# A nanobody against Mediator subunit 31, variant by variant

The target was Mediator of RNA polymerase II transcription subunit 31 from *Kluyveromyces lactis*.

Target sequence: MSQQASTELTIEEGELPTRFEIELEFVQSLANIPYVTYLLTQLQLWQDPKFKRYLKYLEYWHEPEYAQCIVYPNSLFVLKLLNTLFEGSTVNENGVLEGCEHVPRILQTQGTQWMNEMVERWRE

Starting nanobody, numbered sequentially rather than by an antibody scheme: QLQLVESGGGLVQAGGSLRLSCTASGSVANMGWFRQGPGKEREFVAVIFGNGVNPYYVDSVKGRFTISRDNAKNTLYLQMNSLKSEDTAVYYCAAARDLDGGPDYWGKGTRVTVSS

The two are predicted to dock like this:
Amino acid sequence: MSQQASTELTIEEGELPTRFEIELEFVQSLANIPYVTYLLTQLQLWQDPKFKRYLKYLEYWHEPEYAQCIVYPNSLFVLKLLNTLFEGSTVNENGVLEGCEHVPRILQTQGTQWMNEMVERWRE
Amino acid sequence: QLQLVESGGGLVQAGGSLRLSCTASGSVANMGWFRQGPGKEREFVAVIFGNGVNPYYVDSVKGRFTISRDNAKNTLYLQMNSLKSEDTAVYYCAAARDLDGGPDYWGKGTRVTVSS
């Protein structure tokens, strides 16, 4: 909640966005499957260990205090999907990830599956 | 211990409107409404995931009911318009702490009666 109040200060004071605002914007962008596919394939992030670590760090957005702020809730499913797909990958001698070459394809085919599952869970 | 408290129920004529409220005692990721009509099983009405802009509704209430939430007040709303006698039910607020959770927490309900 205090993070919401600080958002109004960044524009009026000419300040840079807060860490919370940056992370919120990025997490929500994960709902845009074409955009994430671009990051993974064109910018080669599917093999980037730093990107893997960042996605793991962002998992705290699943906690209720953070999740309630998400406007595009499929973004958190995509975050969980990506972290699941990166699980078990290892860094090779060239400093890139191995074992996650299929991540972009799986994202494209499964990236919206969560909404159907959650709607069904609440309908039961 | 998370608590959900509904209010706003009452008696209304067919074609009328009511607005239900549900206040949560703490932060929750998902909130929704269910209802149980006389002699019927409890049924899903609507749900909001996170602070989402695209809530989901049961077909029988689409276009008539609007779900919304105010996270600053930890409050969920259900605006019910064009009420029909088949909308008569006890309406329950439900919530999940986690975004991938089902309705784990329930209020005690508020009664809505739609008279012909």

All structures and outcomes here were computed rather than measured, so each statement about binding is a prediction.

## N51G/V53P

N51G/V53P was predicted to be neutral for binding relative to the starting design. In the binder's CDR2 loop, N51 had made backbone-to-backbone hydrogen bonds with target Q68 and I70. Glycine kept these bonds, which need no side chain, but lost a contact with target C69. Proline rested against target V71 as valine had, while binder F49 and L99 lost touch with target W114. The lost contacts apparently mattered little, and the starting sequence remained the working design.

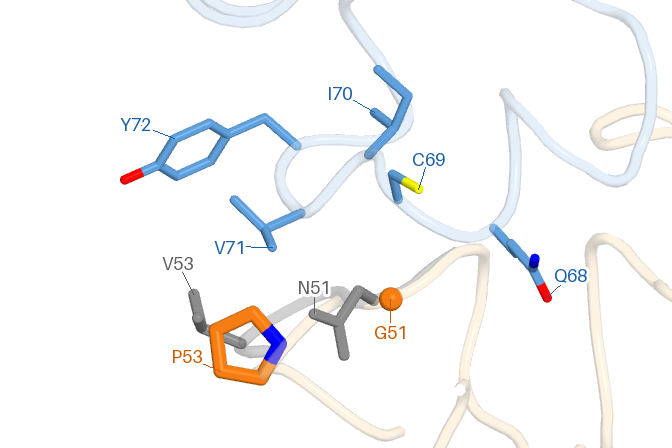
N51G/V53P near target Q68, C69, I70 and V71, with old side chains in gray, new ones in orange and target residues in blue. Throughout, dashed lines are the polar contacts of just the one model drawn; the discussion ignores those that don't recur across predictions.

## A94Y/G102W

Predicted binding after A94Y/G102W was far weaker. Binder A94, at the base of CDR3, and G102, within that loop, had only grazed target W122. With both enlarged to aromatics, the nanobody could not be placed reliably, and the pair was dropped. Crowding is a plausible cause, since a light contact need not mean there is room to fill.

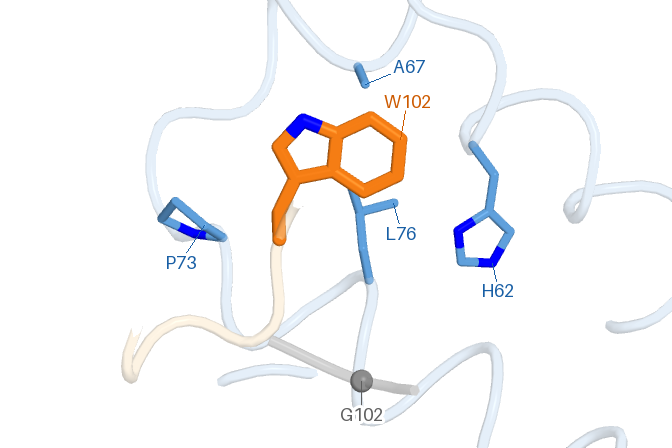
G102W near target H62, A67, P73 and L76, with the old binder laid onto the new pose.

## R97K

Engineered into the working design, R97K greatly loosened modelled binding and was not kept. The CDR3 arginine had lain against target P64, whereas the lysine variant had no dependable pose. Lysine keeps the positive charge but lacks arginine's flat guanidinium group. Even so, the modest original contact did not explain so large a loss.

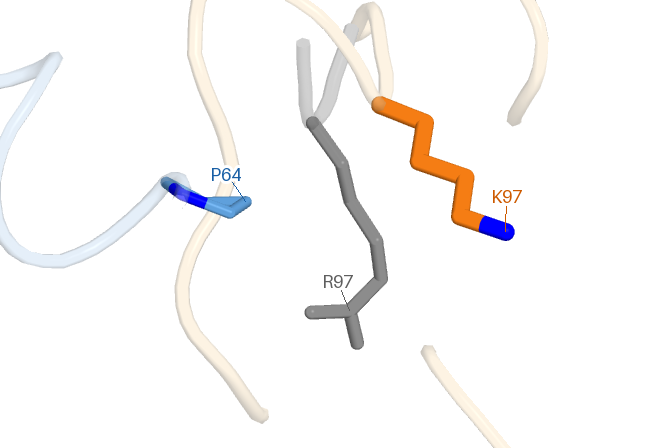
R97K beside target P64.

## S27L/G102W

The prediction for S27L/G102W was much worse binding. In CDR1, binder S27 had touched target P64 and E65 and hydrogen-bonded to Q68, a bond that leucine's side chain cannot make. The new arrangement was too uncertain to read, and the variant was set aside. Both variants carrying G102W fared badly, which cast suspicion on bulk beside target W122, although that change was never tested alone.

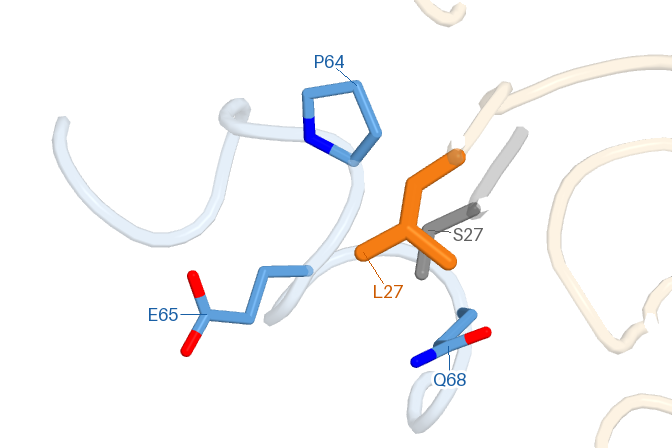
S27L beside target P64, E65 and Q68.

## N30V/G101V

The N30V/G101V variant performed far worse than the working design in the predictions and was discarded. Binder N30 had rested on target W122, and the backbone of binder G101 had hydrogen-bonded to the same tryptophan. No trustworthy pose emerged with the valines. Valine branches close to the backbone and disfavors shapes that glycine adopts easily, so it may have distorted CDR3, though the CDR1 change could also have been responsible.

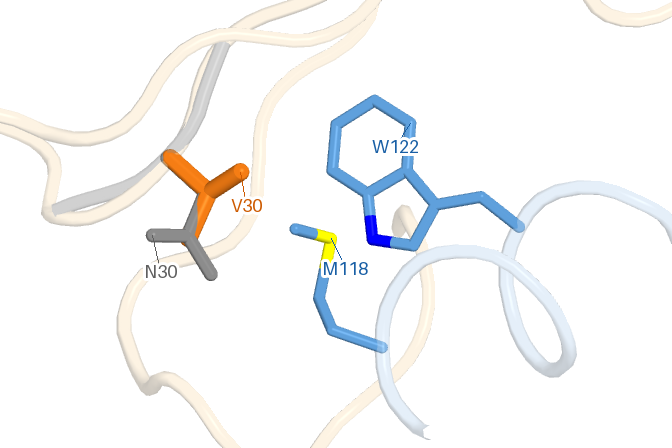
N30V near target M118 and W122, with the old binder superimposed on the new pose.

## G32I

With G32I, the binder was expected to bind much less readily, so glycine stayed. Binder G32, in the strand following CDR1, had made only glancing contact with target W122, and isoleucine left the binding geometry unresolved. Because binder N30, F34 and F49 all touched that tryptophan, the absence of a side chain at 32 probably left room for its ring.

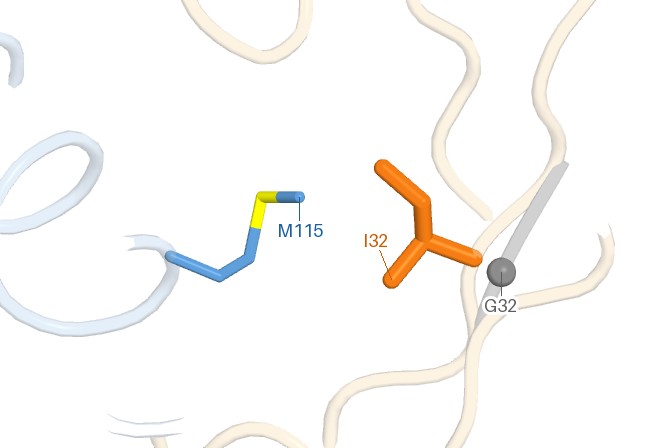
G32I near target M115, with the old binder overlaid on the new pose.

## N30F/A94M/P103M

N30F/A94M/P103M was predicted to be highly detrimental to binding and was not carried forward. Binder N30 and P103 had pressed against target W122, with A94 just reaching it. Phenylalanine and methionine often suit a tryptophan neighbor, but here no credible complex resulted. The larger side chains may have filled the space W122 needed, or losing proline may have loosened CDR3.

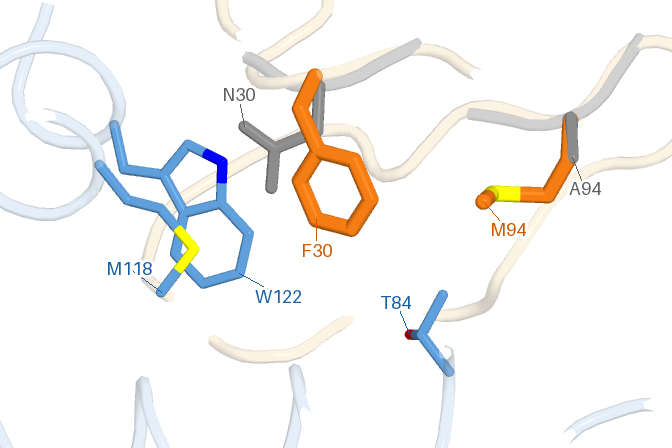
N30F and A94M near target T84, M118 and W122, with the old binder laid onto the new pose.

## S27T/A96I/D100Y

Computed binding after S27T/A96I/D100Y was weaker, and the working design stood. Binder S27 had hydrogen-bonded to target Q68, binder A96 had skimmed target W122, and binder D100 had formed a salt bridge with target K80. The variant removed that negative charge and added bulk near W122. Its placement was uncertain, so the loss could not be traced to any one change.

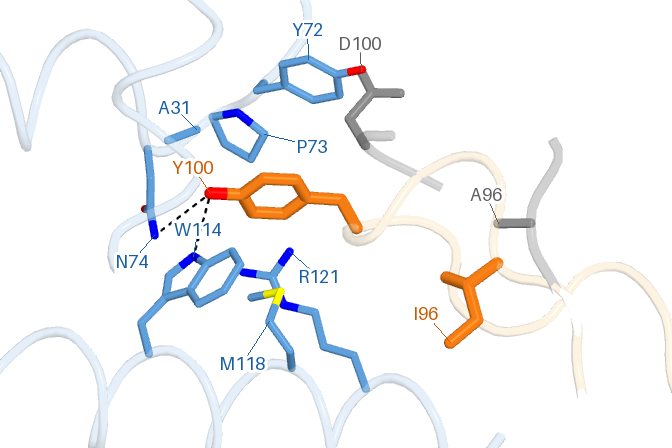
D100Y and A96I near target P73, W114, M118 and R121, with the old binder superimposed on the new pose.

## N51G/D100F

Introduced into the working design, N51G/D100F tightened predicted binding. Binder G51 kept the backbone bonds to target Q68 and I70. In CDR3, F100 gave up the salt bridge but settled against target H62, F77, K80 and W114, and its backbone hydrogen-bonded to target R121.

A lysine such as K80 offers a hydrocarbon stem as well as a charge, and with aromatic neighbors it may suit a ring better than a carboxylate. The new contacts arose at position 100, although neither change was tested alone. Both entered the working design.

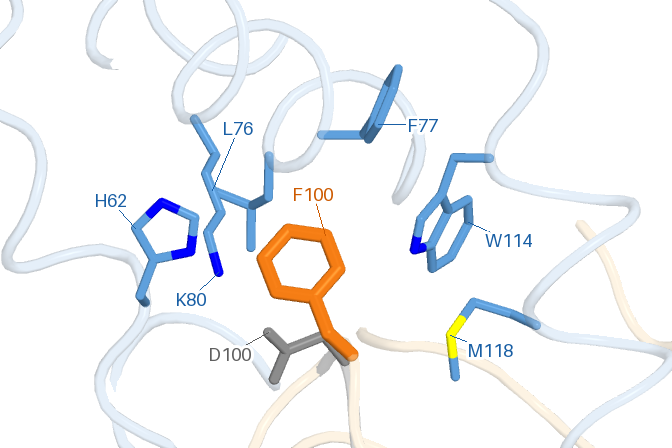
D100F among target H62, F77, K80 and W114.

## S27K/P103I

For S27K/P103I, the forecast was much poorer binding, and neither change was kept. Binder S27 had lain against target P64 and E65, and binder P103 against target W122. Lysine might in principle pair with E65, but there was no reliable pose to support that. Its length, or the replacement of a rigid proline beside W122, may have spoiled the fit.

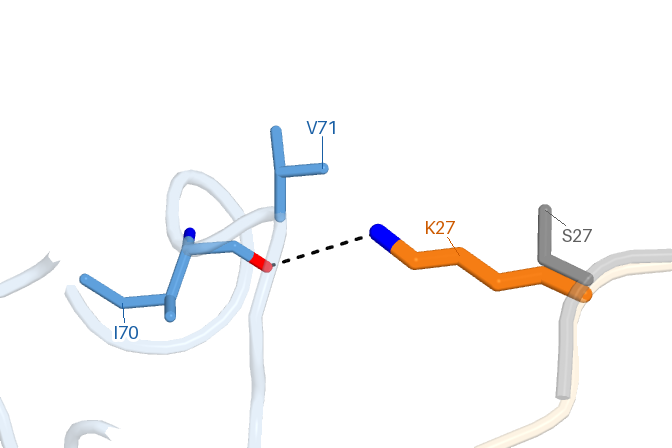
S27K near target I70 and V71, with the old binder overlaid on the new pose.

## F100M

The F100M variant was computed to be on par with the working design. Methionine retained the contacts with target F77, K80 and W114 and the backbone bond to R121. It lost target H62, and binder V53 lost target V71. A flexible hydrophobic side chain thus seemed able to stand in for a ring, but F100 stayed.

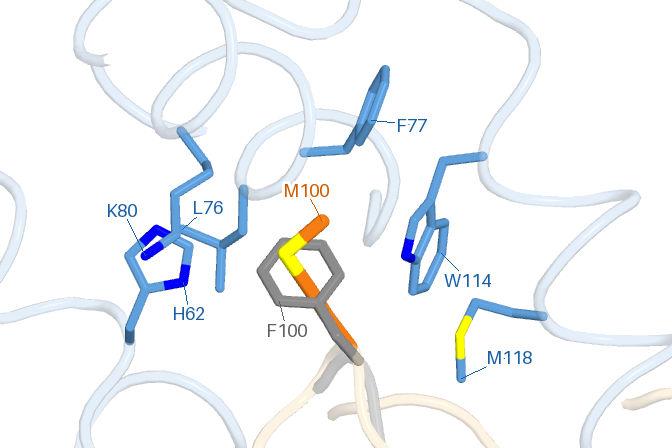
F100M among target H62, F77, K80 and W114.

## F49I

Carrying F49I, the nanobody was predicted to bind far less readily. Binder F49, in CDR2, had spanned target P73, M115, M118, V119 and W122, a broad hydrophobic patch. The isoleucine variant could not be positioned with confidence and was dropped. Isoleucine is also hydrophobic, so the patch probably needed the reach and flat face of the ring.

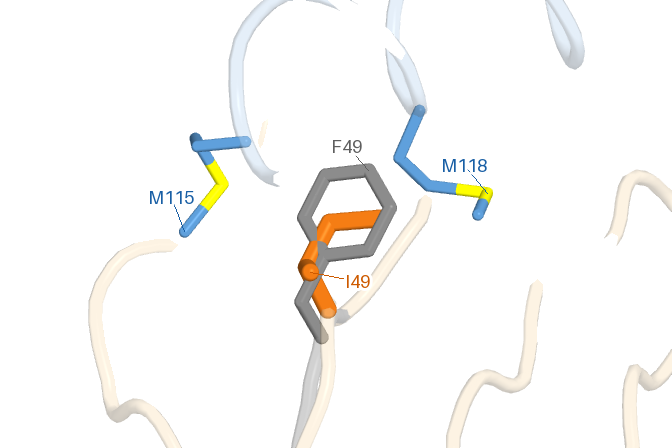
F49I near target M115 and M118, with the old binder laid onto the new pose.

## A29I

A29I was modelled as strongly detrimental to binding, and alanine was retained. This CDR1 residue had just brushed target P64 and A67, and isoleucine yielded no convincing pose. A branched side chain may have crowded the target helix or reshaped the binder's own loop.

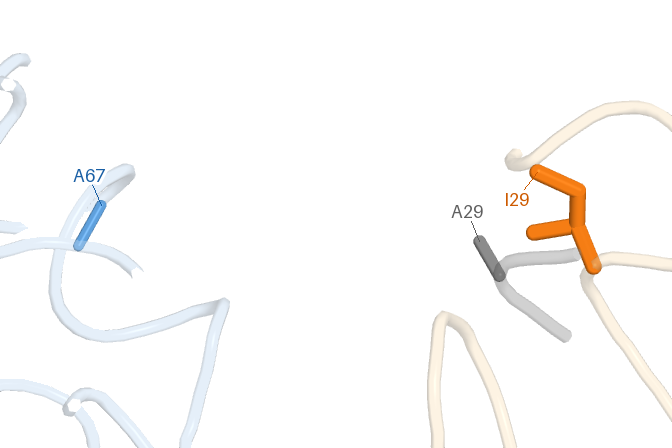
A29I beside target A67.

## S27W/L99F/G101W

Expected binding after S27W/L99F/G101W was far weaker, so the variant was set aside. Binder S27 had met target P64 and E65, binder L99 had met target P73 and L76, and binder G101 had supplied a backbone bond to target W122. The new contacts could not be established. Both variants that replaced G101 did poorly, consistent with a need for glycine, but neither isolated it.

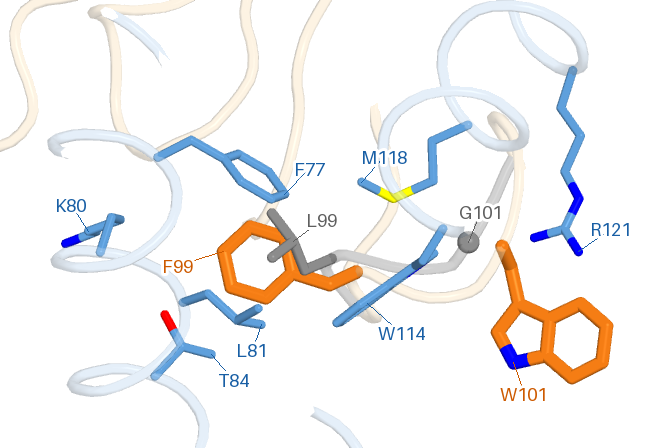
L99F and G101W near target F77, K80, W114 and M118, with the old binder superimposed on the new pose.

## V53G

Built into the working design, V53G loosened predicted binding. This CDR2 position traded its packing against target V71 for a backbone hydrogen bond with it. Elsewhere, binder N54 reached target M115, binder Y56 bonded to target R123, and binder F100 touched target L76 but left W114. Target Q68 lost its backbone bond to binder G51 and its packing with binder N71.

The new contacts evidently did not make up for the losses, and valine stayed. Since proline had been tolerated here alongside N51G, glycine may have left the loop too flexible or V71 too exposed.

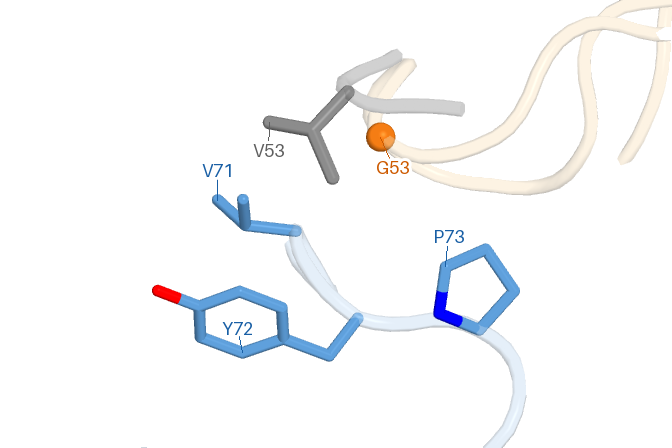
V53G beside target V71, Y72 and P73.

## F100Y

The F100Y variant performed slightly better than the working design in the predictions. Tyrosine kept the contacts with target H62, F77 and K80 and the backbone bond to R121, though it left W114. It added hydrogen bonds to target H62 and the backbone of L76, while the backbone of binder Y57 bonded to target R123. Burying a hydroxyl costs it its bonds to water, which may explain why the gain was small. Y100 joined the working design.

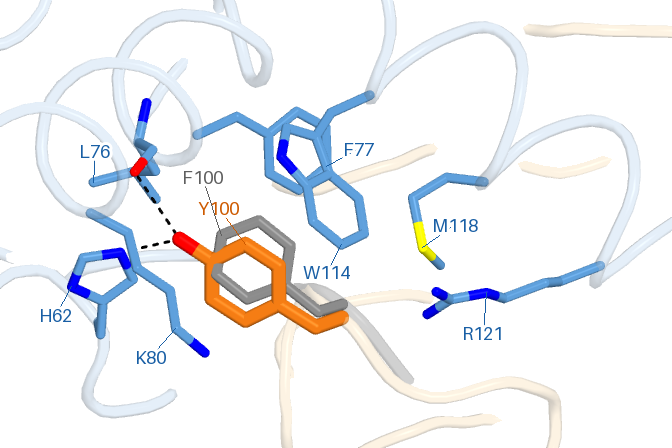
F100Y among target H62, L76, F77, K80 and R121.

## A29F/G50Y

With A29F/G50Y, the binder was expected to engage the target much less readily. Binder A29 had lightly touched target P64 and A67, and binder G50 had skirted target A67, Q68 and I70. The variant had no well-defined placement and was discarded. The result echoed A29I, and a ring at 50 may also have disturbed the backbone bonds of neighboring binder G51.

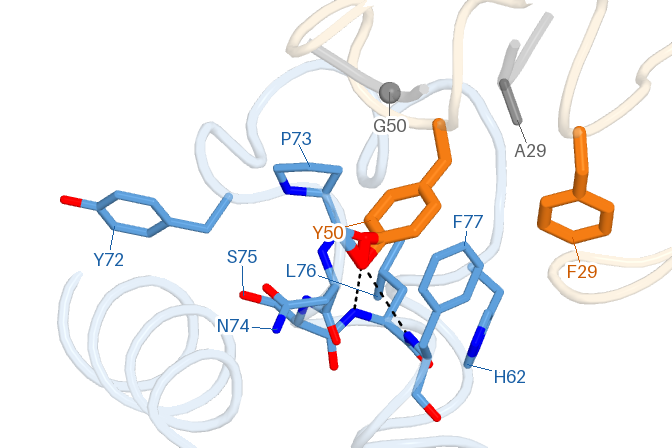
G50Y and A29F near target H62, Y72, P73 and L76.

## R97K/L99F/Y100F

The prediction for R97K/L99F/Y100F was better binding. Binder R97 had by then only grazed target P64, whereas K97 rested against it. Binder F99 covered target P73 as well as L76, where leucine had reached only L76. Binder F100 gave up tyrosine's side-chain hydrogen bonds and its contact with target F77, but lay against H62, L76 and K80 and kept the backbone bond to R121.

All three changes entered the working design. Fuller coverage of this largely nonpolar surface may explain the gain, but no single change could be credited. R97K alone had been very damaging when the loop carried L99 and D100, and Y100F undid a slight gain, so these CDR3 positions appeared to depend on one another.

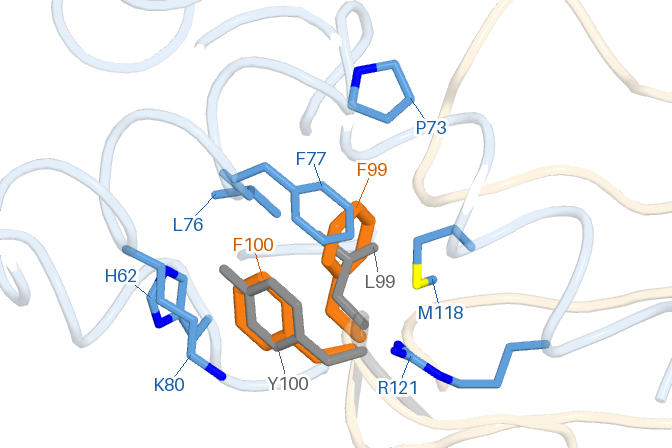
Y100F and L99F among target H62, P73, L76 and K80.

## F99Y/F100N

F99Y/F100N was predicted to be severely detrimental to binding, and both phenylalanines stayed. Together they had covered target H62, P73, L76 and K80, and their replacements gave no reliable complex. Asparagine is probably too short and polar to do what phenylalanine, methionine and tyrosine did at 100. An unpartnered hydroxyl at 99 could also have contributed.

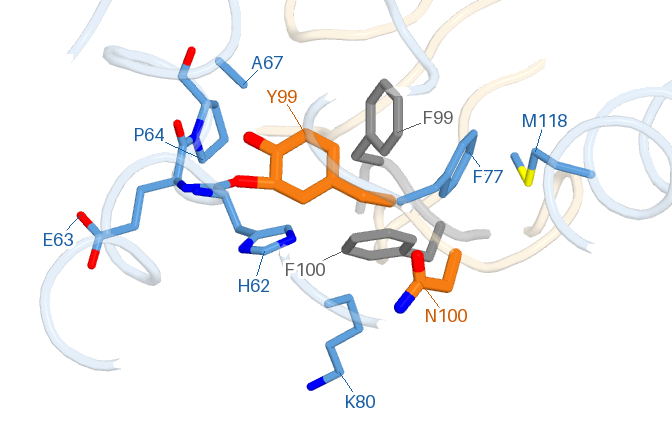
F99Y and F100N near target H62, P64, F77 and K80.

## What the predictions favor against this target

The best design overall was N51G/R97K/L99F/D100F relative to the start. Its predicted binding was far better than the starting nanobody's, and its interface was modelled with moderate confidence.

Final sequence: QLQLVESGGGLVQAGGSLRLSCTASGSVANMGWFRQGPGKEREFVAVIFGGGVNPYYVDSVKGRFTISRDNAKNTLYLQMNSLKSEDTAVYYCAAAKDFFGGPDYWGKGTRVTVSS

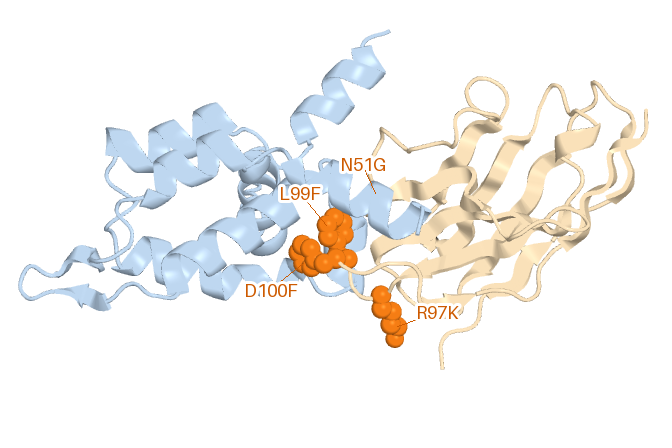
The final complex, with the target in pale blue, the binder in pale orange and side chains that differ from the start as orange spheres.

The predictions favor a binder that cradles target W122 with N30, F34, F44, V47, F49 and P103 and hydrogen-bonds to it through the backbone of G101. Binder position 49 appears to need its aromatic ring. In CDR3, they favor a large hydrophobic or aromatic side chain at 100, against target H62, L76 and K80, over a salt-bridging aspartate. Phenylalanine there did best in combination with binder F99 on target P73 and L76 and binder K97 on target P64.

In CDR2, they favor backbone bonds from position 51 to target Q68 and I70, which asparagine and glycine both supplied, and a compact side chain at 53 against target V71. In CDR1, no variant that replaced the small S27 beside target P64 and E65 helped, though each carried other changes.

Above all, they disfavor added bulk where small binder residues approach the target. That evidence is direct for A29 and G32, and comes only from combined changes for N30, G50, A94, A96, G101, G102 and P103.